# Editing an antibody Fv against a MmcQ/YjbR family protein

The target is a MmcQ/YjbR family DNA-binding protein from Microbacteriaceae.

Target sequence: MTQPSFALNSYEGLDACLLSYGRAEASYPFGPGARVYKVVGKMFALIGEPEREDETLSLTLKGPVLQNELLVRDFAAIRPGYHMNKQHWITITIDGSVADSLLEELIAESYELVFRPLPRAVRDAHES

Starting heavy chain (HC) and light chain (LC), each numbered sequentially: VH: QVQLQESGPGLVKPSQTLSLTCSFSGFSLELDKVSVGWIRQPSGKGLEWLAYIRYFGSTEYNPSLKSRLTISKDTSKNQVSLKITSVTAADTAVYFCARVLLLIFDYWGQGTLVTVSS VL: DIQMTQSTSSLSASVGDRVTITCRASQRIGNSLAWYQQKPGKAVKLLIYYTNKLQSGVPSRFSGSGSGTDYTLTISSLQQEDFATYFCQQQYNSVLTFGQGTKLEIK

Computed backbone of the complex, before any changes:
């Protein structure tokens, strides 16, 4: 697909996109407000859910250190990951300033960074 | 200092397979988690993206050429290779390799000319 | 595929001029637009990404703007070393496409 298939600057679109990844499961291991997405028990994304009308969605993703440094430098909406390894994780404010196509690329990369290092037997168990 | 350099055959006969190699230094696909891609430019014409390969092995191909293209990497040699099968005169071009970050080409090689001729 | 059109193939200007090069996308691409400079015998150089972000080492006389489908590269005071061919490229999706190029020549 040459265009994003989800409206990623929204909660519903983000949730649908993240769950579309193979073996993705969502849960609340830290309690309400932080929806965690895992593949084979390993986190690849987190949605910070707004609790108040004036709060904004956030998305936390894994990424390469050099890419993360560029993103944090160049995008006001992107900061080092909250409560995560600040070099390997970023937090994105979902306010429309980061385009859906960039969000889709960053999500795909976060998933791959977590899934592909898994042992081949684990990866192959659900490959189709 | 990031550097990329293309090498190729110079001259290829029609119907043969064109093989290109990109050798790079100043970065590593695995350590820096970046991608490398190929772009070509026929004489007096514009740039055409061909393919790129991500550090984790995932590939992207120009859909109009996908059936003839194979991109691969050799991480231990800091090399990325491209093959184009069944070449014709339309494949005569300068071929560039470049580093890919965030869907842009931030560092390019100098290019290598490949001529497809009988 | 997203077609990128640079309707002007060649443009003449003098040192010191303010120069604007335009690029149009066949669909909306938001801020996902890059500009490159190509000189004969030299590697192609990234100038601008995400419409208006200046690549490290690129002089501040270069700037980019645009939205939706229409984008511009501006050189505020043309220097001798700026005579080159300029390409736009959409970075909106993974099927990467370039404009045809605009050659900037000495008047």
């Amino acid at each position: 697909m040459t265009q994003p298939s989800f409206a990623l600057n929204s909660y519903e679109g983000l949730d649908a996109c993240l769950l579309s990844y193979g073996r993705a499961e969502a849960s609340y291991p830290f309690g309400p407000g932080a929806r965690v997405y895992k593949v084979v028990g390993k986190m690849f994304a987190l949605i910070g859910e707004p609790e108040r009308e004036d709060e904004t969605l956030s998305l936390t993703l894994k990424g390469p250190v050099l890419q993360n440094e560029l993103l944090v430098r160049d995008f006001a909406a992107i900061r080092p990951g909250y409560h995560m390894n600040k070099q390997h994780w970023i937090t994105i404010t979902i306010d429309g300033s980061v385009a859906d196509s960039l969000l889709e690329e960053l999500i795909a990369e976060s998933y791959e960074l977590v899934f592909r290092p898994l042992p081949r037997a684990v990866r192959d168990a659900h490959e189709s | 200092q990031v550097q990329l350099q293309e090498s190729g055959p110079g001259l290829v006969k029609p119907s043969q397979t064109l093989s290109l190699t990109c050798s790079f230094s100043g970065f590593s696909l695995e350590l820096d988690k970046v991608s490398v891609g190929w772009i070509r430019q026929p004489s007096g014409k514009g740039l055409e993206w061909l393919a790129y390969i991500r550090y984790f092995g995932s590939t992207e191909y120009n859909p109009s050429l996908k059936s003839r293209l194979t991109i691969s990497k050799d991480t231990s040699k800091n090399q990325v290779s491209l093959k184009i099968t069944s070449v014709t005169a339309a494949d005569t071009a300068v071929y560039f390799c470049a580093r890919v970050l965030l869907l842009i080409f931030d560092y390019w090689g100098q290019g290598t000319l490949v001529t497809v001729s009988s | 595929d997203i077609q990128m059109t640079q309707s002007t193939s060649s443009l003449s200007a003098s040192v010191g001029d303010r120069v604007t090069i335009t690029c149009r996308a066949s669909q909306r691409i938001g801020n996902s637009l890059a500009w490159y400079q190509q000189k004969p015998g030299k590697a192609v150089k990234l100038l601008i990404y995400y419409t208006n972000k200046l690549q490290s080492g690129v002089p501040s006389r270069f700037s980019g703007s645009g939205s939706g489908t229409d984008y511009t590269l501006t050189i505020s005071s043309l220097q001798q070393e700026d005579f080159a061919t300029y390409f736009c490229q959409q970075q909106y999706n993974s099927v990467l496409t370039f404009g045809q190029g605009t050659k900037l020549e000495i008047k």

Every structure and outcome here is a computer prediction, with no laboratory measurement behind it.

## Round 1: HC p.Tyr55Trp

With HC p.Tyr55Trp, the design is predicted to bind much more tightly and becomes the parent, the design on which further edits are made. In CDR-H2, tyrosine rests against target Leu113, whereas tryptophan also reaches Glu112 and Arg116. Neighbouring HC Phe56 gains contact with target Ala108. The larger ring probably covers more of this helix, including the nonpolar stems of its charged residues.

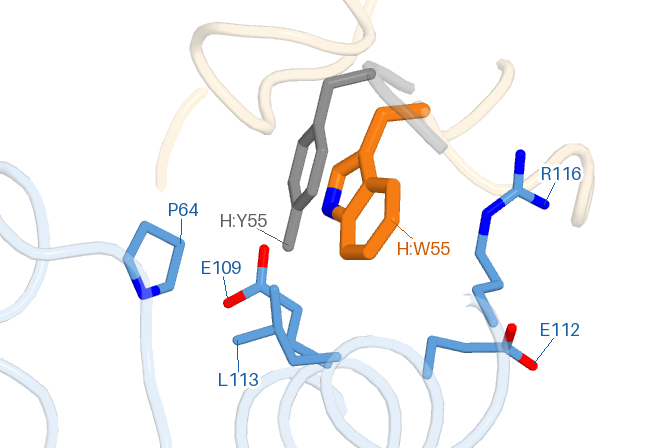
HC p.Tyr55Trp, with the old side chain gray, the new one orange, and target residues including Glu112, Leu113 and Arg116 blue. Dashes in these pictures mark polar contacts in a single prediction; the text goes by what most predictions agree on, which may be fewer bonds.

## Round 2: HC p.Lys33Leu and HC p.Trp55Leu

This pair is predicted to bind much more weakly, so the parent stays. In CDR-H1, Leu33 keeps lysine's contact with target Pro64 but loses Leu113, while HC Leu55 has no stable partner. The binder shifts, and HC Arg54 loses its salt bridge to target Glu105. Leucine may lack the reach for either site, though the effects cannot be separated.

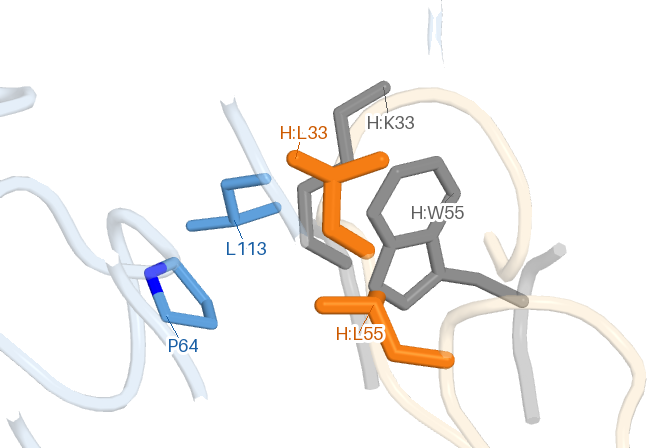
HC p.Lys33Leu and p.Trp55Leu near target Pro64 and Leu113, with the old binder overlaid on the new pose.

## Round 3: HC p.Arg54Gln and HC p.Trp55Phe

Together these edits give far weaker predicted binding and are dropped. Neutral HC Gln54 cannot keep the salt bridge to target Glu105, HC Phe55 retains only target Leu113, and the binder repositions. Both the lost charge and the smaller ring plausibly contribute.

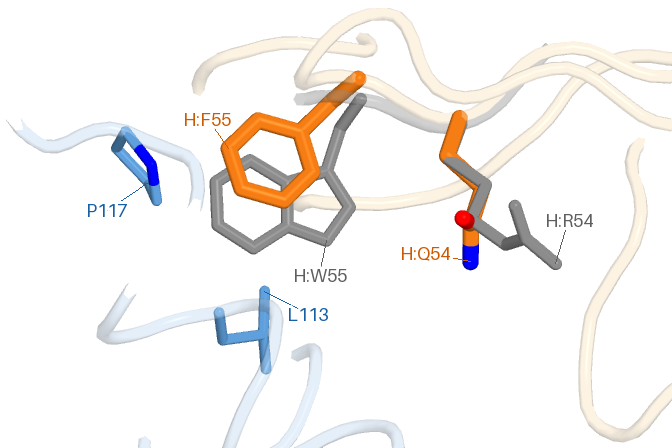
HC p.Arg54Gln and p.Trp55Phe near target Leu113 and Pro117, with the old binder overlaid on the new pose.

## Round 4: HC p.Tyr52Arg and LC p.Tyr49Phe

The variant is predicted to bind about as tightly as the parent, which remains. HC Arg52 replaces a hydrogen bond to target Glu105 with a salt bridge. In the LC framework, Phe49 still leans on target Asp74 but, lacking a hydroxyl, loses the hydrogen bonds to Arg73 and Asp74. A gain may offset a loss, or both may be minor.

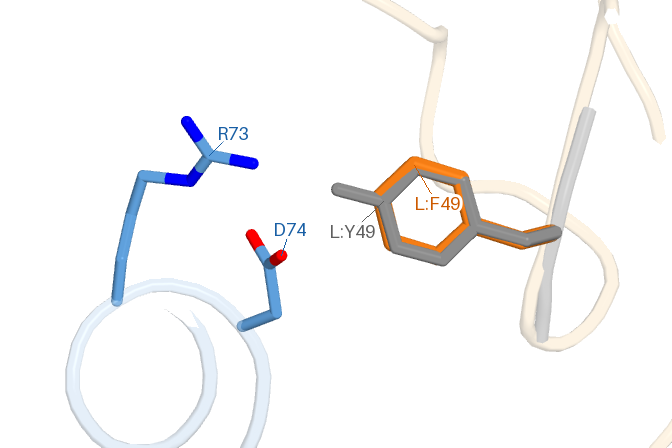
LC p.Tyr49Phe beside target Arg73 and Asp74.

## Round 5: HC p.Trp55Leu and LC p.Tyr50Leu

Much weaker binding is predicted for these leucines, and neither is kept. In the parent, HC Trp55 covers the patch around target Leu113, and Tyr50 in CDR-L2 meets target Phe75. The variant cannot be placed reliably, so lost aromatic packing is only a plausible explanation.

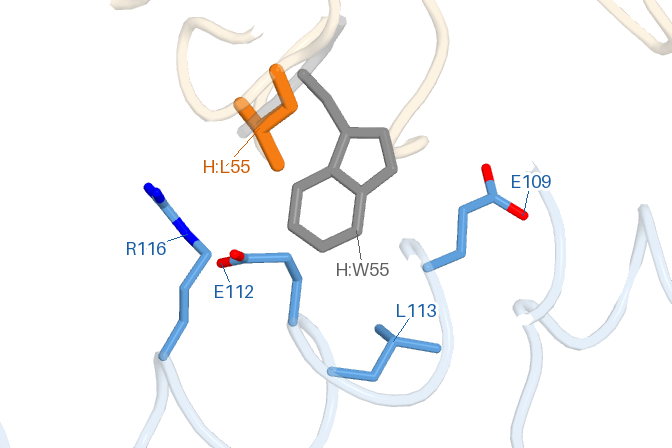
HC p.Trp55Leu near target Glu109, Glu112, Leu113 and Arg116, with the variant overlaid on the parent's pose.

## Round 6: HC p.Glu30Asp

HC p.Glu30Asp leaves predicted binding essentially unchanged and is not carried forward. Neither acid at this CDR-H1 position holds a stable target contact in this comparison. HC Phe56 gains a backbone hydrogen bond to target Arg116, without evident benefit.

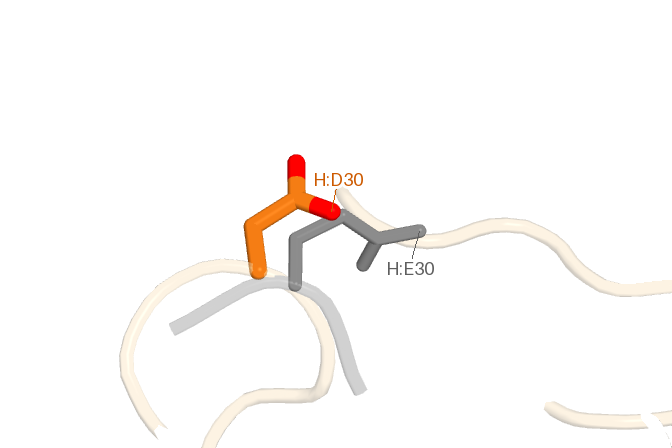
HC p.Glu30Asp, with no target residue near enough to draw.

## Round 7: HC p.Lys33Ile and HC p.Arg54Tyr

This design is predicted to bind far more weakly and is set aside. The edits remove HC Lys33, which lies against target Pro64 and Leu113, and HC Arg54, which pairs with target Glu105. Losing positive charge beside an acidic helix may hurt, but the new pose is too uncertain to tell.

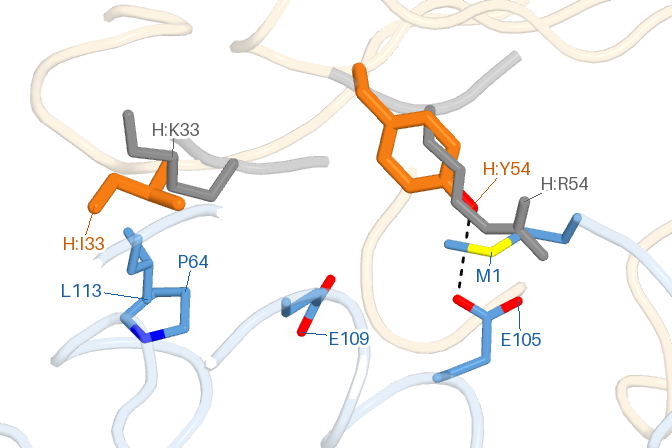
HC p.Lys33Ile and p.Arg54Tyr near target Pro64, Glu105, Glu109 and Leu113.

## Round 8: HC p.Tyr52Phe and LC p.Lys53Arg

Predicted binding holds level with these conservative edits, and the parent stands. HC Phe52 gives up the hydrogen bond to target Glu105. In CDR-L2, Arg53 keeps lysine's contact with target Asp74 and adds a hydrogen bond to its backbone. As in round 4, the HC Tyr52 hydroxyl seems replaceable, although compensation is possible.

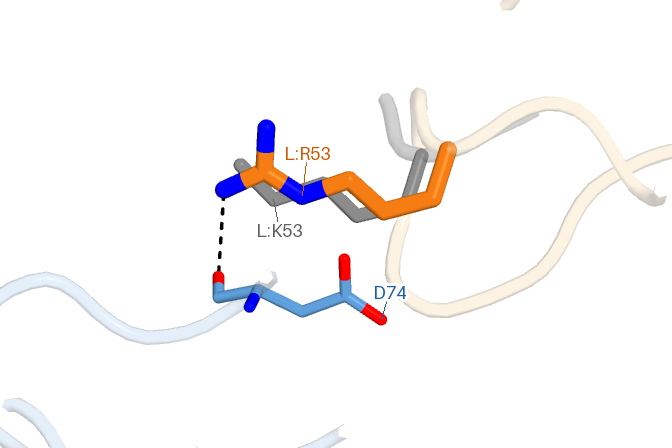
LC p.Lys53Arg beside target Asp74.

## Round 9: LC p.Ser32Asn and LC p.Tyr50Thr

With both edits, the Fv is predicted to bind much more weakly, so they are discarded. Position 32 in CDR-L1 only grazes target Ala99 before and after, while LC Thr50 loses tyrosine's contact with target Phe75. The missing aromatic contact is the likelier cause, though it is not tested alone.

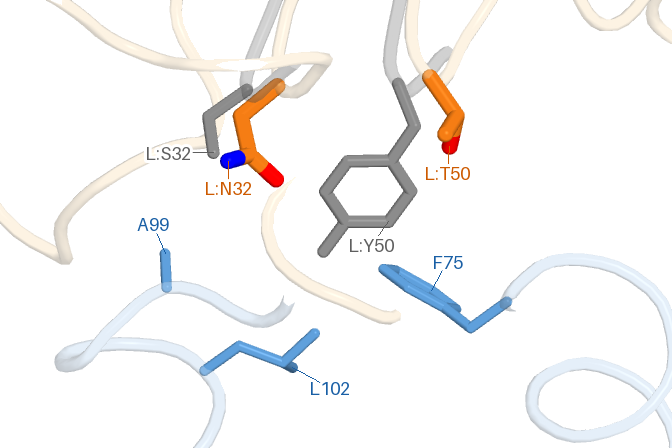
LC p.Ser32Asn and p.Tyr50Thr near target Phe75, Ala99 and Leu102.

## Round 10: HC p.Leu102Tyr and HC p.Leu103Asn

These CDR-H3 edits sharply weaken predicted binding, leaving the parent in place. There, HC Leu102 nestles among target Gln67, Leu71 and Leu102, and HC Leu103 lies against target Ser101 and Glu105. The variant has no dependable pose. Extra bulk at HC 102 or polarity at HC 103 could disturb the fit, but this round cannot say which.

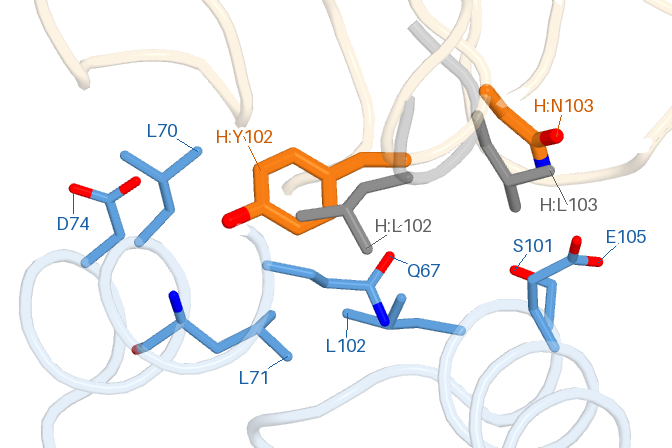
HC p.Leu102Tyr and p.Leu103Asn near target Gln67, Leu71, Ser101, Leu102 and Glu105.

## Round 11: HC p.Val34Tyr and LC p.Asn93Ser

This combination is predicted to bind more tightly and becomes the parent. Neither residue at HC 34, in CDR-H1, steadily engages the target, and position 93 in CDR-L3 just brushes target Ser101 either way. HC Phe56 gains a backbone hydrogen bond to target Arg116, but that bond brings no benefit in round 6. The contacts leave this gain unexplained.

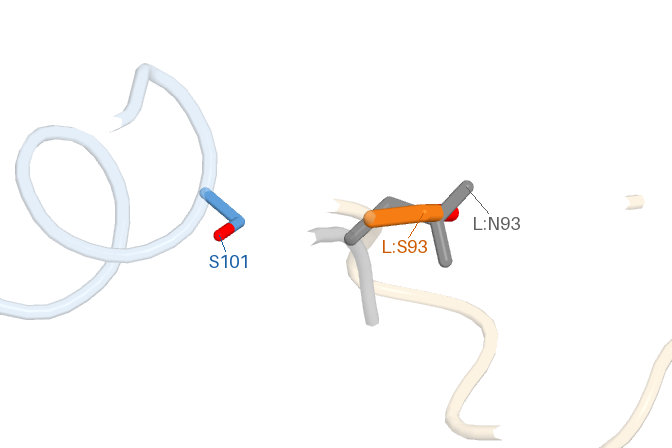
LC p.Asn93Ser beside target Ser101.

## Round 12: HC p.Arg54Trp and HC p.Leu102Ile

The prediction for this pair is much weaker binding, and it is dropped. HC Trp54 touches target Glu105 and Ala108 but forms no salt bridge, while HC Ile102 trades target Leu71 for Leu70. Hydrogen bonds from HC Tyr52 to target Glu105 and LC Gln91 to target Ser101 disappear, as does HC Trp55's contact with target Arg116. HC Lys73 also nears that like-charged arginine. The new packing apparently cannot repay these costs.

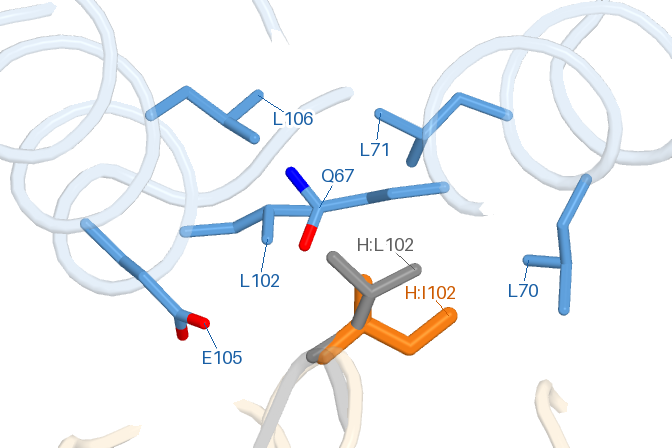
HC p.Leu102Ile among target Gln67, Leu70, Leu71 and Leu102.

## Round 13: HC p.Leu102Tyr

With HC p.Leu102Tyr alone, predicted binding is comparable to that of the parent, which stays. Tyrosine keeps target Leu71, loses target Leu102 and hydrogen-bonds to the backbone of target Gln67, which also gains contacts with HC Asp32, Lys33 and Leu101. This tolerance points to HC p.Leu103Asn, or the combination, as the problem in round 10, although the parent has since changed.

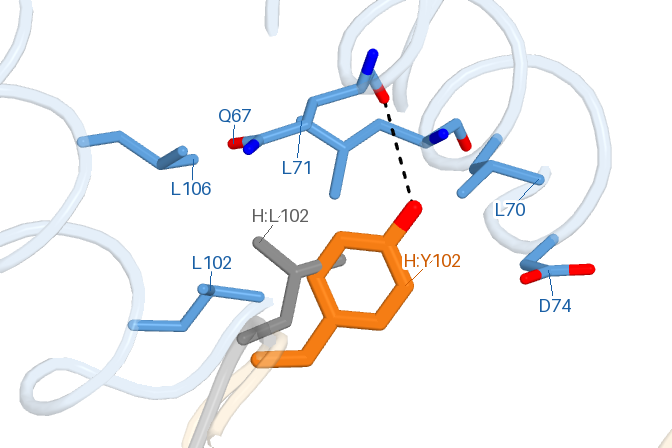
HC p.Leu102Tyr among target Gln67, Leu70, Leu71 and Leu102.

## Round 14: LC p.Lys53Asn and LC p.Gln91Ser

Carrying both edits, the design is predicted to bind more tightly and takes over as parent. LC Asn53 still rests on target Asp74, and Ser91 in CDR-L3 preserves the backbone hydrogen bond to target Ser101. The only new contact brings HC Glu60 near target Glu104, which should be repulsive, so the contacts do not account for the improvement.

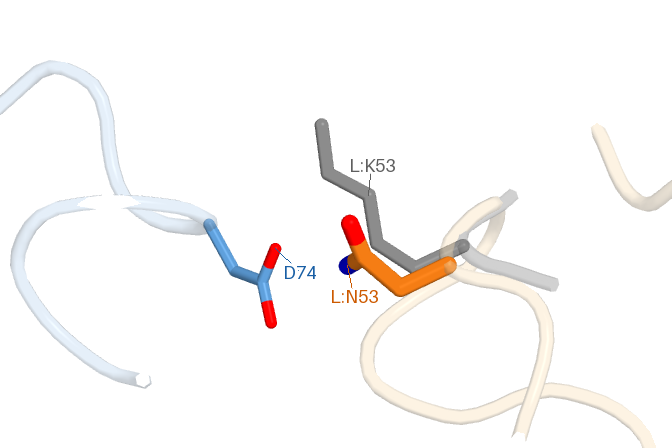
LC p.Lys53Asn beside target Asp74.

## Round 15: LC p.Tyr49Lys

LC p.Tyr49Lys makes little difference to predicted binding and is not retained. Tyrosine's packing against target Leu70 and Asp74 goes, along with its hydrogen bonds to Arg73 and Asp74, and lysine puts a positive charge near Arg73. Meanwhile, HC Glu60 no longer approaches target Glu104. That relief may compensate, or the tyrosine's contacts may matter little, which would also fit round 4.

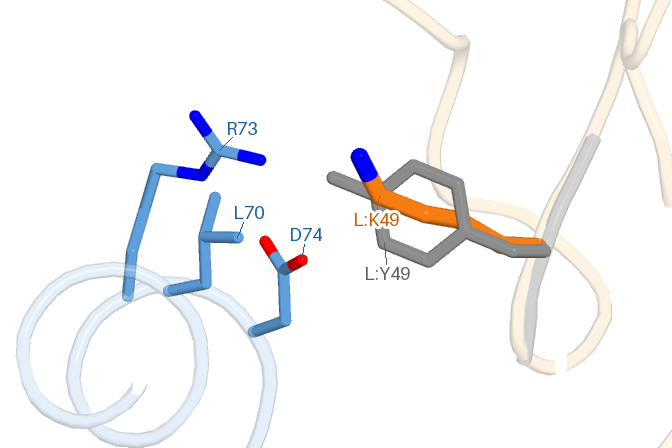
LC p.Tyr49Lys near target Leu70, Arg73 and Asp74.

## Round 16: HC p.Trp55Asn and LC p.Tyr92Phe

This variant is predicted to bind far more weakly, and the parent stays. LC Phe92 preserves the contacts with target Ala99 and Ser101. HC Asn55 loses tryptophan's whole footprint, which in this parent includes a hydrogen bond to target Glu109. Target Arg116 also loses its contact with HC Phe56 and a salt bridge with HC Glu30. The heavy-chain edit is thus the likelier cause.

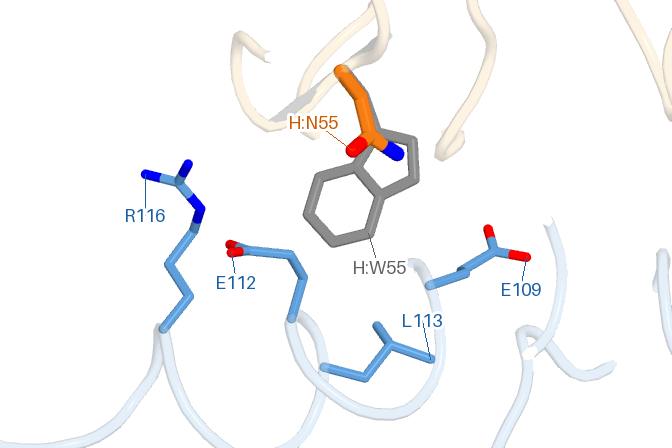
HC p.Trp55Asn near target Glu109, Glu112, Leu113 and Arg116.

## The final design

The best of the series is the round 14 design, carrying HC p.Val34Tyr and p.Tyr55Trp with LC p.Lys53Asn, p.Gln91Ser and p.Asn93Ser. It is predicted to bind much more tightly than the start, and its interface is modelled with confidence.

Final sequence: VH: QVQLQESGPGLVKPSQTLSLTCSFSGFSLELDKYSVGWIRQPSGKGLEWLAYIRWFGSTEYNPSLKSRLTISKDTSKNQVSLKITSVTAADTAVYFCARVLLLIFDYWGQGTLVTVSS VL: DIQMTQSTSSLSASVGDRVTITCRASQRIGNSLAWYQQKPGKAVKLLIYYTNNLQSGVPSRFSGSGSGTDYTLTISSLQQEDFATYFCQQSYSSVLTFGQGTKLEIK

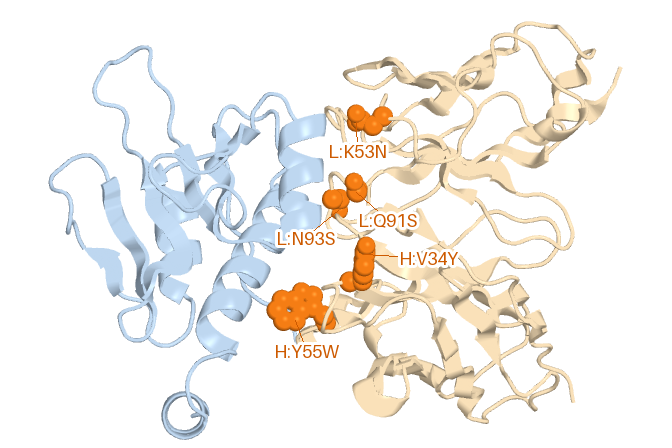
The whole final complex, with the target pale blue, the binder pale orange and side chains that differ from the start as orange spheres.

## What this target wants from a binder

The predictions most clearly favor tryptophan at HC 55, spread over target Glu109, Glu112, Leu113 and Arg116, with HC Phe56 alongside. On evidence from paired edits only, they also favor arginine at HC 54 opposite target Glu105, a long lysine at HC 33 against target Pro64 and Leu113, a nonpolar leucine at HC 103, and an aromatic ring at LC 50 against target Phe75.

There appears to be more freedom at HC 30, 52 and 102 and LC 49. HC Tyr34 with LC Ser93, and LC Asn53 with LC Ser91, are favored as pairs, for unclear reasons.

The changes to avoid are shrinking HC 55, removing the positive charge at HC 33 or 54, making HC 103 polar, and taking the ring from LC 50. Every variant containing such a change is predicted to bind much more weakly.